# Fitting an antibody to a Clostridium DUF4351 protein

A lone arginine stands among the many acidic residues of a mostly helical site on our target, a DUF4351 domain-containing protein from Clostridium. The binder is an antibody Fv.

Target: MTKTLFDPEVEKRGIEKGIAEGKAELLIKLLLKKFKNLPADYKDKIMNLPINAIDRIGMDIFDIDSVEELEEYFKFSE

Starting design: VH: QITLKESGPTLVKPTQTLTLTCTFSGFLLSDSDNSTSWIRQPPGKALEWLASISIHDKKYYNPSLKSRLTVTKDTSKNQVVLTMTNMDPVDTATYYCAREDRFYFKYWGQGTLVTVSS VL: DIQMTQSPSSLSTSVGDRVTITCRASQDISNYLAWYQQKPGKAPKLLIYDATNLQSGVASRFSGSGSGTDFTFTISSLQPEDVATYFCQQYGSRRLTFGQGTKLEIK

Folding the sequences together gives this model.
């Protein structure tokens, strides 16, 4: 029989996924507020970044002066 | 085969302005994939990051030295230039240019020792 | 600024021995850490990036581990050509900083 809905490892992975998605969504909101627009595919690229790359953009946000500078961070996606 | 070469004076007097040039071979700066950084190493001491210039001409400076540093890029000459004002004997170091990928440095120049003395 | 504290500052050991060098970051830098080898009069050579990834063309006896604040560099079996200074570099922030280095010698 399959694992139950209340498996602690499944719940842990669900929480981690939710945290990563929440961080990416917050970052996108901040970038839109800062730059007004993003290229159409940048939202998807940011949603697909590993969590540490999302955190890195967030830590650098006051040093990022143009949308094109985000390309440096997309290299972290593998 | 990507190569970088630093050029400029090897002896500078205190208070003078140092200008160093990094010339790239094996790729074009206009290709715009990576950032270029200047890093120095005083004899027997740790490396110190000085400045970077990104593919979009964004410039970043070590805050402790920011008022003394200027980095520029000349894509027609395939060069990155560092200017450092008001040189002092404590600035004696080997100066490297390096090409970064994801903020670490795979390609380095050979370095040029700059001595600051009367 | 993120300070990198590297230990030991020097190490003398024998060919074939396992070598361990550590770097500690003053704040969490995730896995954004590189290790370099530098021989006298030469530019640094990148060995390891992202804490654990071996750079292409680097011997497999070199390895890295760790994340967050504590990082370890290992040479599994020291060779005579490994005499050099080794140092870490953090890139968890835009203000890049380097460890002060570990001078590795053979007895």
């Amino acid at each position: 029989m399959t694992k139950t809905l209340f498996d602690p490892e499944v719940e842990k992975r669900g929480i981690e996924k939710g945290i990563a998605e929440g961080k990416a969504e917050l970052l996108i909101k901040l970038l839109l507020k800062k730059f007004k627009n993003l290229p159409a595919d940048y939202k998807d690229k940011i949603m697909n970044l590993p969590i540490n790359a999302i955190d890195r953009i967030g830590m650098d946000i006051f040093d990022i002066d143009s949308v094109e500078e985000l390309e440096e961070y997309f290299k972290f996606s593998e | 085969q990507i190569t970088l070469k630093e050029s400029g004076p090897t002896l500078v007097k205190p208070t003078q302005t140092l200008t160093l040039t990094c010339t790239f071979s094996g790729f074009l700066l206009s290709d715009s994939d990576n950032s270029t950084s200047w890093i120095r190493q005083p004899p027997g001491k740790a490396l110190e990051w000085l400045a970077s210039i990104s593919i979009h001409d964004k410039k970043y400076y070590n805050p402790s030295l920011k008022s003394r540093l200027t980095v520029t890029k000349d894509t027609s000459k395939n060069q990155v230039v560092l200017t450092m004002t008001n040189m002092d004997p404590v600035d004696t170091a080997t100066y490297y240019c390096a090409r970064e990928d994801r903020f670490y440095f795979k390609y380095w120049g050979q370095g040029t020792l700059v001595t600051v003395s009367s | 600024d993120i300070q990198m504290t590297q230990s030991p500052s020097s190490l003398s050991t024998s060919v074939g021995d396992r070598v361990t060098i550590t770097c500690r970051a003053s704040q969490d830098i995730s896995n954004y850490l590189a290790w370099y080898q530098q021989k006298p009069g030469k530019a640094p050579k990148l060995l390891i990036y992202d804490a654990t990834n071996l750079q292409s063309g680097v011997a497999s006896r070199f390895s890295g581990s760790g994340s967050g604040t504590d990082f370890t560099f290992t040479i599994s079996s020291l060779q005579p050509e490994d005499v050099a200074t080794y140092f870490c570099q953090q890139y968890g922030s835009r203000r890049l900083t380097f460890g002060q280095g570990t001078k590795l010698e053979i007895k």

Every structure here is predicted, and every outcome is computed from those models rather than measured. H: and L: mark the binder's heavy and light chains, each numbered sequentially, and target residues have no prefix. Each mutant is built from and compared with the best design so far, called the reference.

## Mutant 1

Problem: What does H:D101L/L:Y32F/L:G92A do by making CDR-H3, CDR-L1 and CDR-L3 more hydrophobic?

Solution: It ranks lower. In the reference, L:Y32 hydrogen-bonds to N52 and the A53 backbone and rests against F76. The mutant cannot be placed reliably, so contacts do not identify the cause.

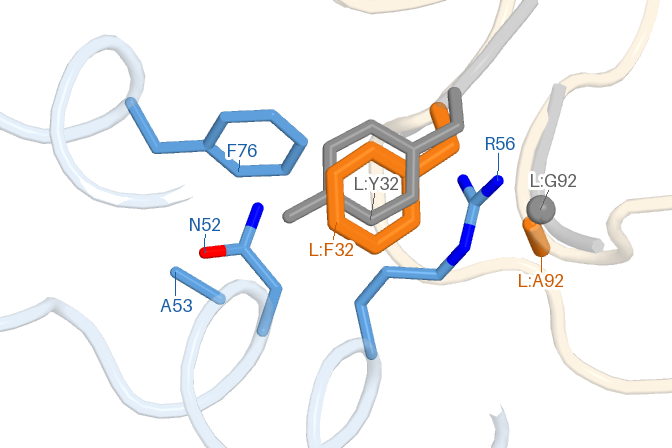
L:Y32F/L:G92A near N52, A53, R56 and F76, with old side chains gray, new ones orange and target residues blue. These views use one predicted model apiece and draw its polar contacts as dashes; only those that persist from model to model count as bonds in the text.

## Mutant 2

Problem: How does H:S54N/H:H56Q/L:S30I, in CDR-H2 and CDR-L1, fare?

Solution: It ranks higher and becomes the reference. Where the serines hardly reached the target, H:N54 hydrogen-bonds to E72 and L:I30 lies against N52, D55 and M59. H:Q56 stays beside E68 but loses histidine's bond to that backbone and its E69 contact. The longer replacements for serine probably outweigh this loss.

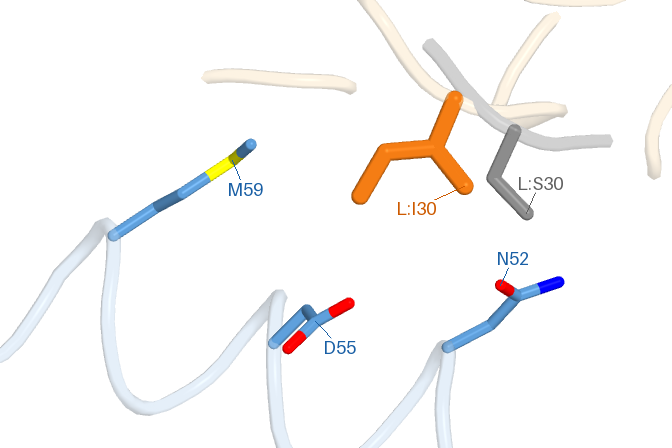
L:S30I with N52, D55 and M59.

## Mutant 3

Problem: What follows when H:K58Y/H:R102A/L:I30L removes positive charges from CDR-H2 and CDR-H3 and reshapes a CDR-L1 side chain?

Solution: Predicted binding falls sharply, and no dependable pose emerges. The reference pairs H:K58 with D65 and E69, and H:R102 with E78. Losing these salt bridges on an acidic surface is a plausible cause, though the leucine may contribute.

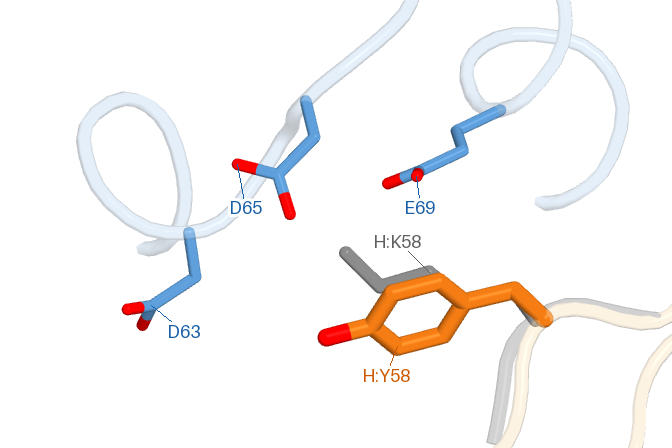
H:K58Y, overlaid on the reference pose, with D63, D65 and E69.

## Mutant 4

Problem: Where does L:I30D/L:Y91F/L:S93G, in CDR-L1 and CDR-L3, rank?

Solution: Far lower, with its placement uncertain. Aspartate would put a negative charge where L:I30 meets D55 and M59, a likely mismatch. L:Y91 bonds to R56 through its backbone, which phenylalanine retains, while glycine may loosen that loop.

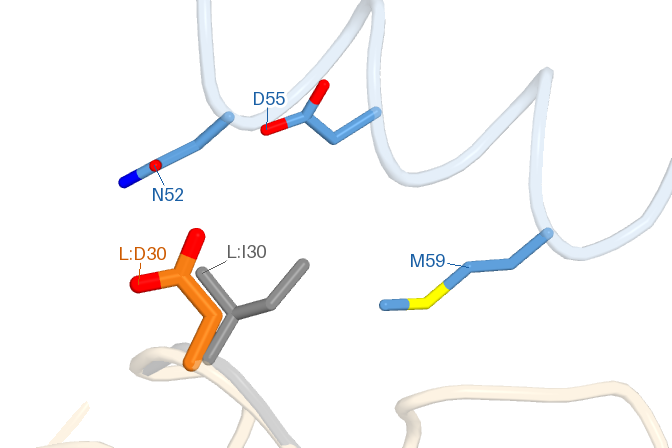
L:I30D, overlaid on the reference pose, with N52, D55 and M59.

## Mutant 5

Problem: What happens when L:Y32F alone removes a hydroxyl from CDR-L1?

Solution: The rank is about the same, so the reference stays. The ring still lies against N52, R56 and F76, although the bond to the N52 backbone goes, as does L:I30's contact with N52. The hydroxyl appears dispensable here.

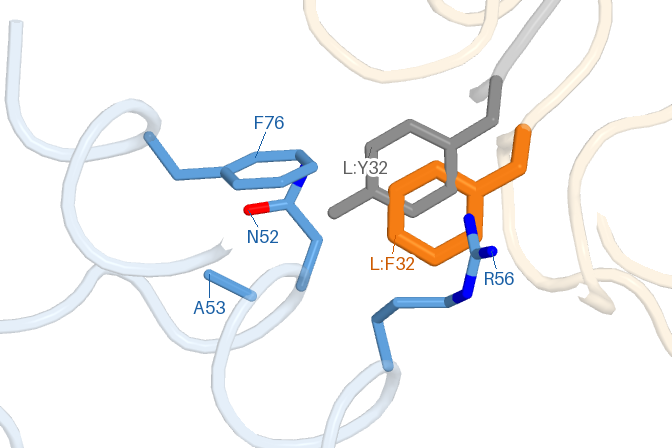
L:Y32F with N52, A53, R56 and F76.

## Mutant 6

Problem: How do the CDR3 loops take the larger side chains of H:D101Y/L:G92D/L:S93Q?

Solution: The mutant ranks far lower. The original residues only graze the target: H:D101 at K75, L:G92 at R56 and M59, and L:S93 at R56. Crowding is possible, but there is no trustworthy pose to confirm it.

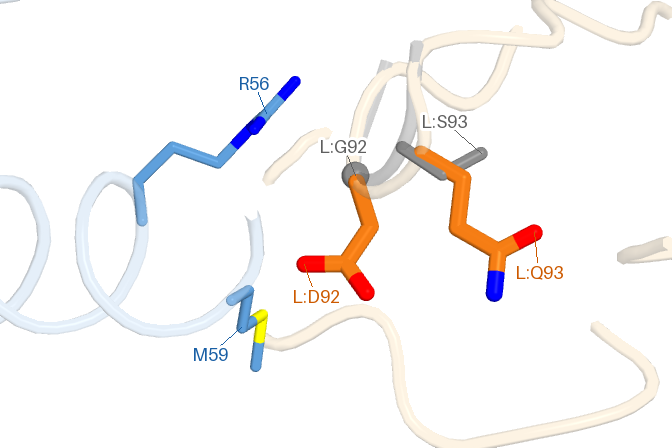
L:G92D/L:S93Q, overlaid on the reference pose, with R56 and M59.

## Mutant 7

Problem: What is the effect of H:N34Y/L:I30V/L:Y32F in the CDR1 loops?

Solution: Predicted binding is essentially unchanged. H:Y34 finds no lasting partner, the shorter L:V30 only brushes D55 and M59, and L:F32 trades F76 for M59. The bond from H:N54 to E72 also disappears. These contacts do not explain why the rank holds.

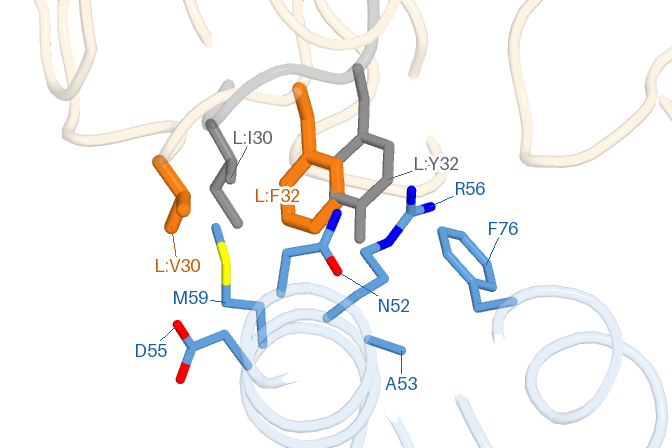
L:I30V/L:Y32F with N52, D55, R56, M59 and F76.

## Mutant 8

Problem: How does H:D33K/H:I55F/H:Y104A, with a mutation in each heavy-chain CDR, compare?

Solution: It is predicted to boost binding and is carried forward. H:K33 keeps the backbone hydrogen bond to K75 and adds a salt bridge to E71. H:F55 settles against E71 and E72, where isoleucine had no stable contact, and H:E100 now pairs with K75. Neither residue at H:104 engages the target steadily. Better charge matching and the broad ring may both help.

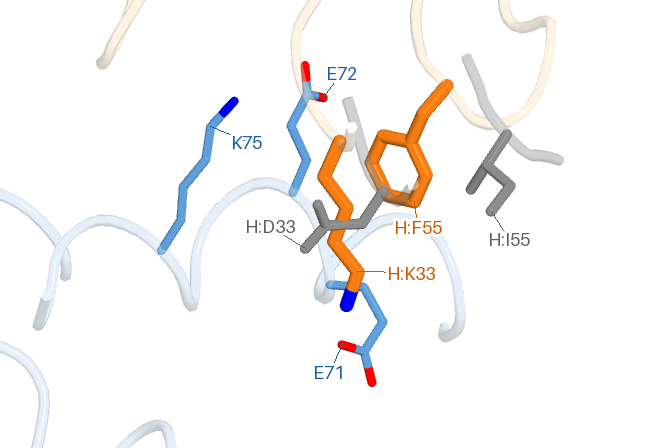
H:D33K/H:I55F with E71, E72 and K75.

## Mutant 9

Problem: What does H:K33D/H:N54H/L:Y32E do by putting acids in both CDR1 loops and histidine in CDR-H2?

Solution: It ranks far lower and has no reliable pose. The mutations remove the lysine paired with E71, the asparagine bonded to E72 and the ring against N52 and R56. The acidic site probably also repels the added negative charge.

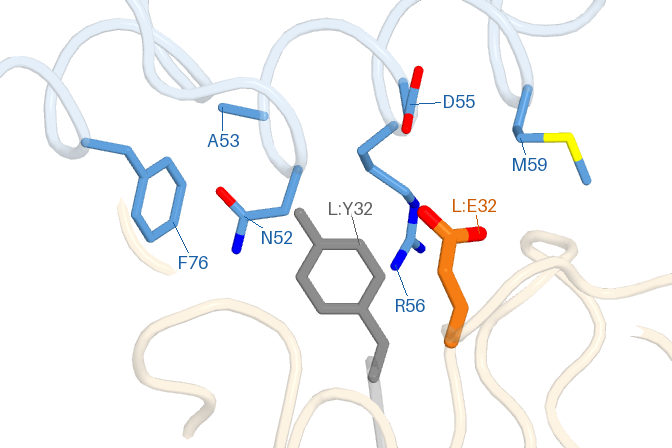
L:Y32E with N52, D55, R56, M59 and F76.

## Mutant 10

Problem: Where does H:R102Q/H:F103L/L:S93R, in the CDR3 loops, land?

Solution: Roughly level with the reference. H:Q102 skims F76 much as arginine did. H:L103 keeps the phenylalanine's contact with F76 but not E72, and H:S35 loses its bond to E72. L:R93 reaches M59, unlike serine, which may compensate.

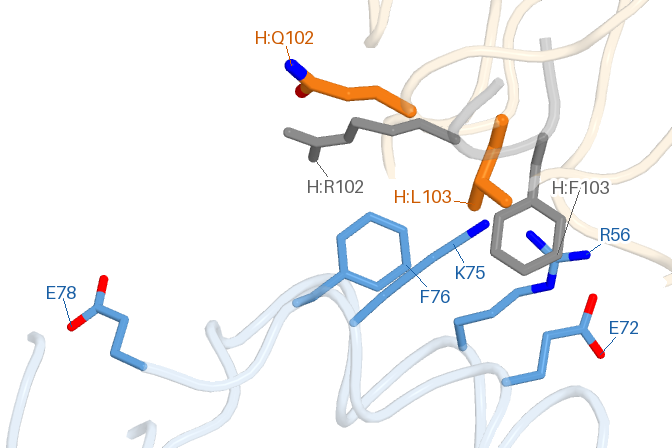
H:R102Q/H:F103L with E72, F76 and E78.

## Mutant 11

Problem: What comes of H:F55L/H:Q56H/L:R94K in CDR-H2 and CDR-L3?

Solution: The rank hardly moves. H:L55 gives up most of the ring's packing, while H:H56 keeps the bond to the E68 backbone and adds packing there. L:K94 preserves arginine's links to E72 and Y73, but loses the D60 salt bridge and sits near the positive R56. Enough chemistry seems to be conserved overall.

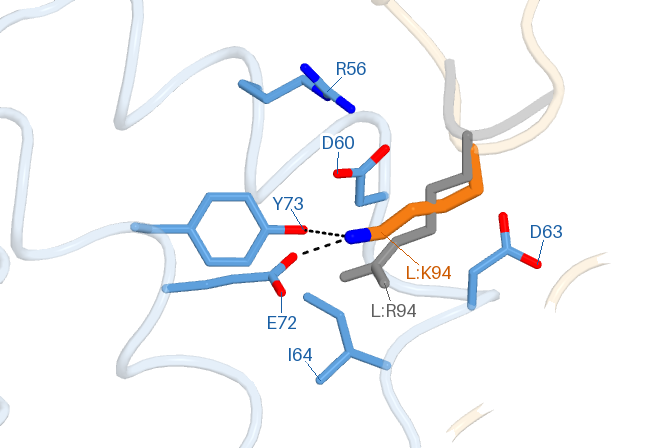
L:R94K with R56, D60, D63, E72 and Y73.

## Mutant 12

Problem: How does H:S35G/H:Q56E/H:E100Q, spread over the heavy-chain CDRs, fare?

Solution: It is predicted to diminish binding. Glycine cannot make serine's hydrogen bond to E72, and H:Q100 loses the K75 salt bridge. H:E56 bonds to S66 but brings negative charge close to E68 and E69. H:K33 also loses its bridge to E71. Any of these could contribute.

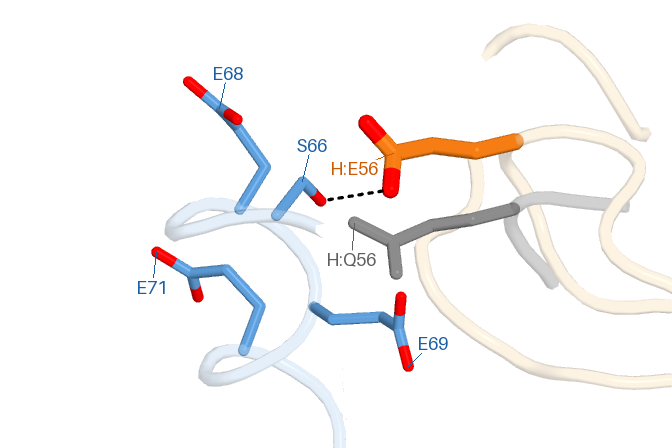
H:Q56E with S66, E68, E69 and E71.

## Mutant 13

Problem: What does L:Y32F do in CDR-L1 now that the reference carries the mutations of mutant 8?

Solution: It ranks far higher and becomes the reference. The bond to the N52 backbone goes, but the ring now meets D55 and M59 as well as N52 and R56. Across the interface, H:K33 gains a salt bridge to E78 and packing against K75, and H:N54 nestles against E72.

This same mutation made little difference in mutant 5, so its value depends on the background. Perhaps removing the hydroxyl permits a fit that only the altered heavy chain can exploit.

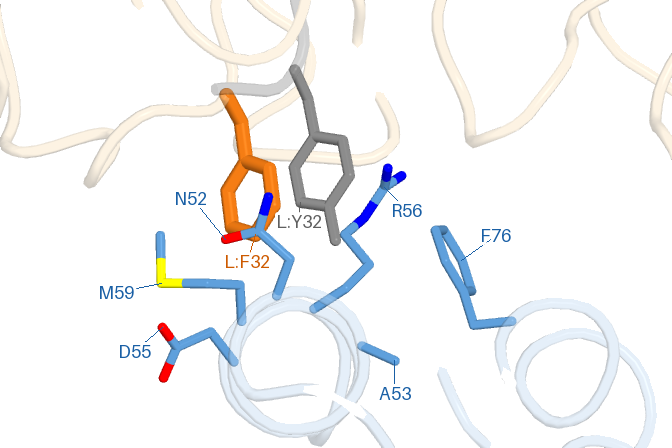
L:Y32F with N52, D55, R56 and M59.

## Mutant 14

Problem: What results from H:F55N/L:I30K/L:D50T, in CDR-H2, CDR-L1 and CDR-L2?

Solution: Predicted binding drops steeply. H:N55 retains contact with E72 but not E71, and L:K30 with M59 but not D55. L:T50 loses aspartate's hydrogen bond to N52. Thinner contact at both ends of the site is a likely explanation.

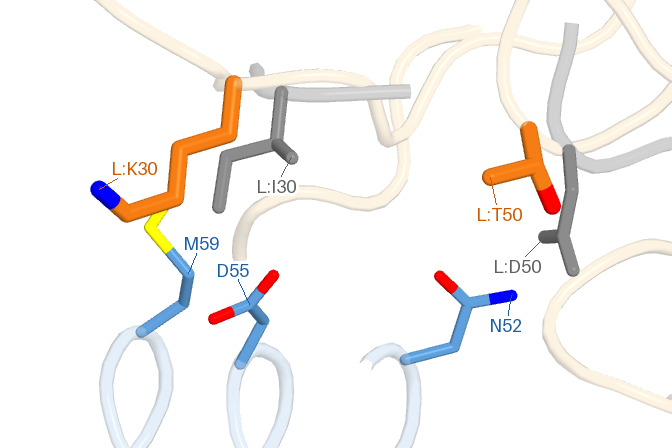
L:I30K/L:D50T with N52, D55 and M59.

## Mutant 15

Problem: How does L:F32R, exchanging the CDR-L1 ring for a positive charge, compare?

Solution: It ranks far lower. Packing against N52, D55, R56 and M59 gives way to a like charge beside R56, and the heavy-chain contacts gained in mutant 13 vanish. This single mutation suggests that local neighbors matter more here than the site's overall acidity.

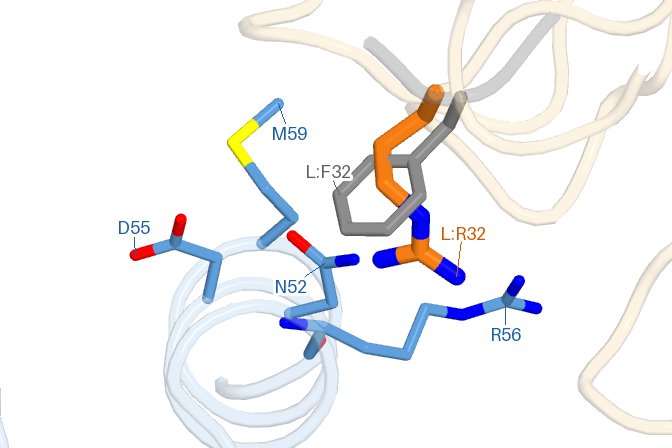
L:F32R with N52, D55, R56 and M59.

## Mutant 16

Problem: What do the polar swaps H:N54S/H:E100Q/L:N53S do in CDR-H2, CDR-H3 and CDR-L2?

Solution: Together they lower the rank. The shorter H:S54 loses the E72 hydrogen bond. H:Q100 removes a like charge near E72 but sacrifices the K75 salt bridge, and H:K33 loses its bonds to K75 and E78. Position L:53 has no stable contact either way, so the heavy-chain mutations are the likelier cause.

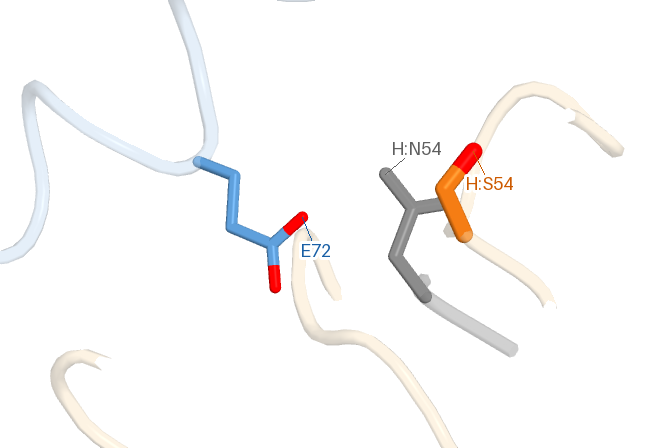
H:N54S with E72.

## Mutant 17

Problem: Where does H:K33D/H:R102M/L:D28N, in CDR-H1, CDR-H3 and CDR-L1, rank?

Solution: Far below the reference. H:D33 loses lysine's salt bridges to E71 and E78 and scarcely reaches K75. H:M102 still lies against F76, and L:N28 still grazes M59, making the charge reversal the main suspect.

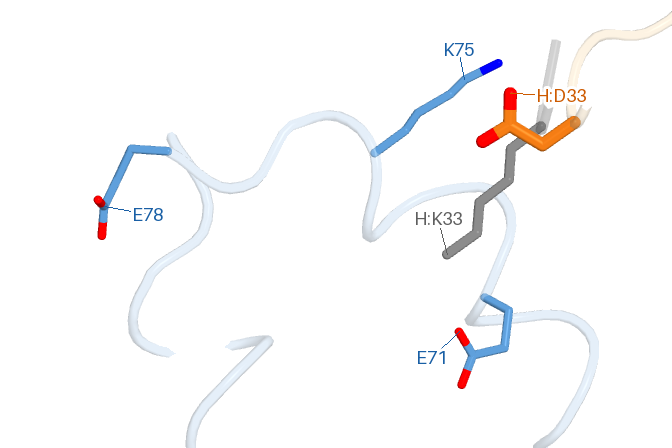
H:K33D with E71, K75 and E78.

## Mutant 18

Problem: What happens with the smaller side chains of H:K33D/H:F55L/L:I30G in CDR-H1, CDR-H2 and CDR-L1?

Solution: They are predicted to diminish binding greatly. H:D33 faces E71 with a like charge where lysine made a salt bridge. H:L55 no longer holds E71 or E72, and L:G30 has no side chain to lay against D55 and M59. Repulsion and lost packing probably add up.

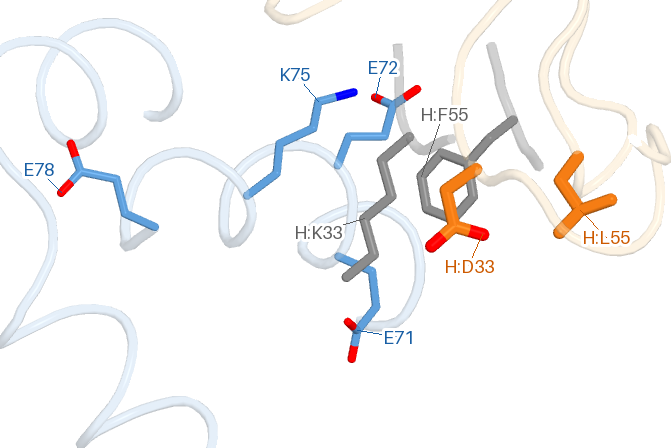
H:K33D/H:F55L with E71, E72, K75 and E78.

## The final design and what the target wants

Mutant 13 is the best overall. It carries H:D33K/H:S54N/H:I55F/H:H56Q/H:Y104A/L:S30I/L:Y32F, ranks far higher than the start and has a confidently predicted interface.

Final design: VH: QITLKESGPTLVKPTQTLTLTCTFSGFLLSDSKNSTSWIRQPPGKALEWLASINFQDKKYYNPSLKSRLTVTKDTSKNQVVLTMTNMDPVDTATYYCAREDRFAFKYWGQGTLVTVSS VL: DIQMTQSPSSLSTSVGDRVTITCRASQDIINFLAWYQQKPGKAPKLLIYDATNLQSGVASRFSGSGSGTDFTFTISSLQPEDVATYFCQQYGSRRLTFGQGTKLEIK

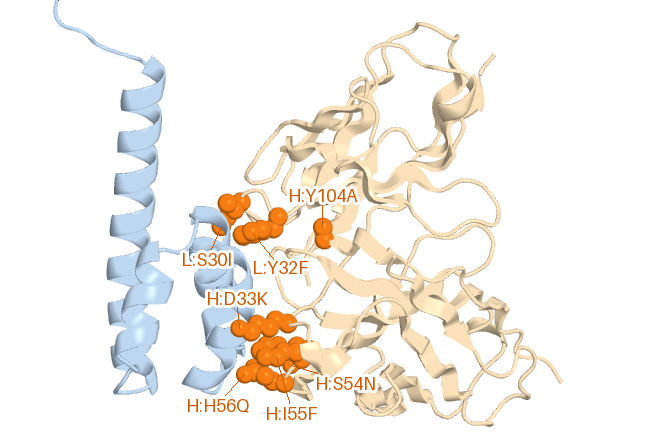
The final complex, with the target pale blue, the binder pale orange and side chains that differ from the start as orange spheres.

The predictions favor positive side chains facing the target's acids: H:K33 at E71 and E78, H:K58 at D65 and E69, L:R94 at D60 and E72, and L:R95 at D63. Around these, the favored design has hydrogen-bond donors at H:35 and H:54 for E72, and an acid at H:100 for K75.

For packing, they favor isoleucine at L:30 and phenylalanine at L:32 along the helix from N52 to M59, a ring at H:55 against E71 and E72, and a hydrophobic residue at H:103 against F76. Only L:32 is tested alone, so the other preferences are less certain.

They disfavor acids at H:33 and H:56, either charge at L:30 or L:32, and possibly anything larger than glycine at L:92.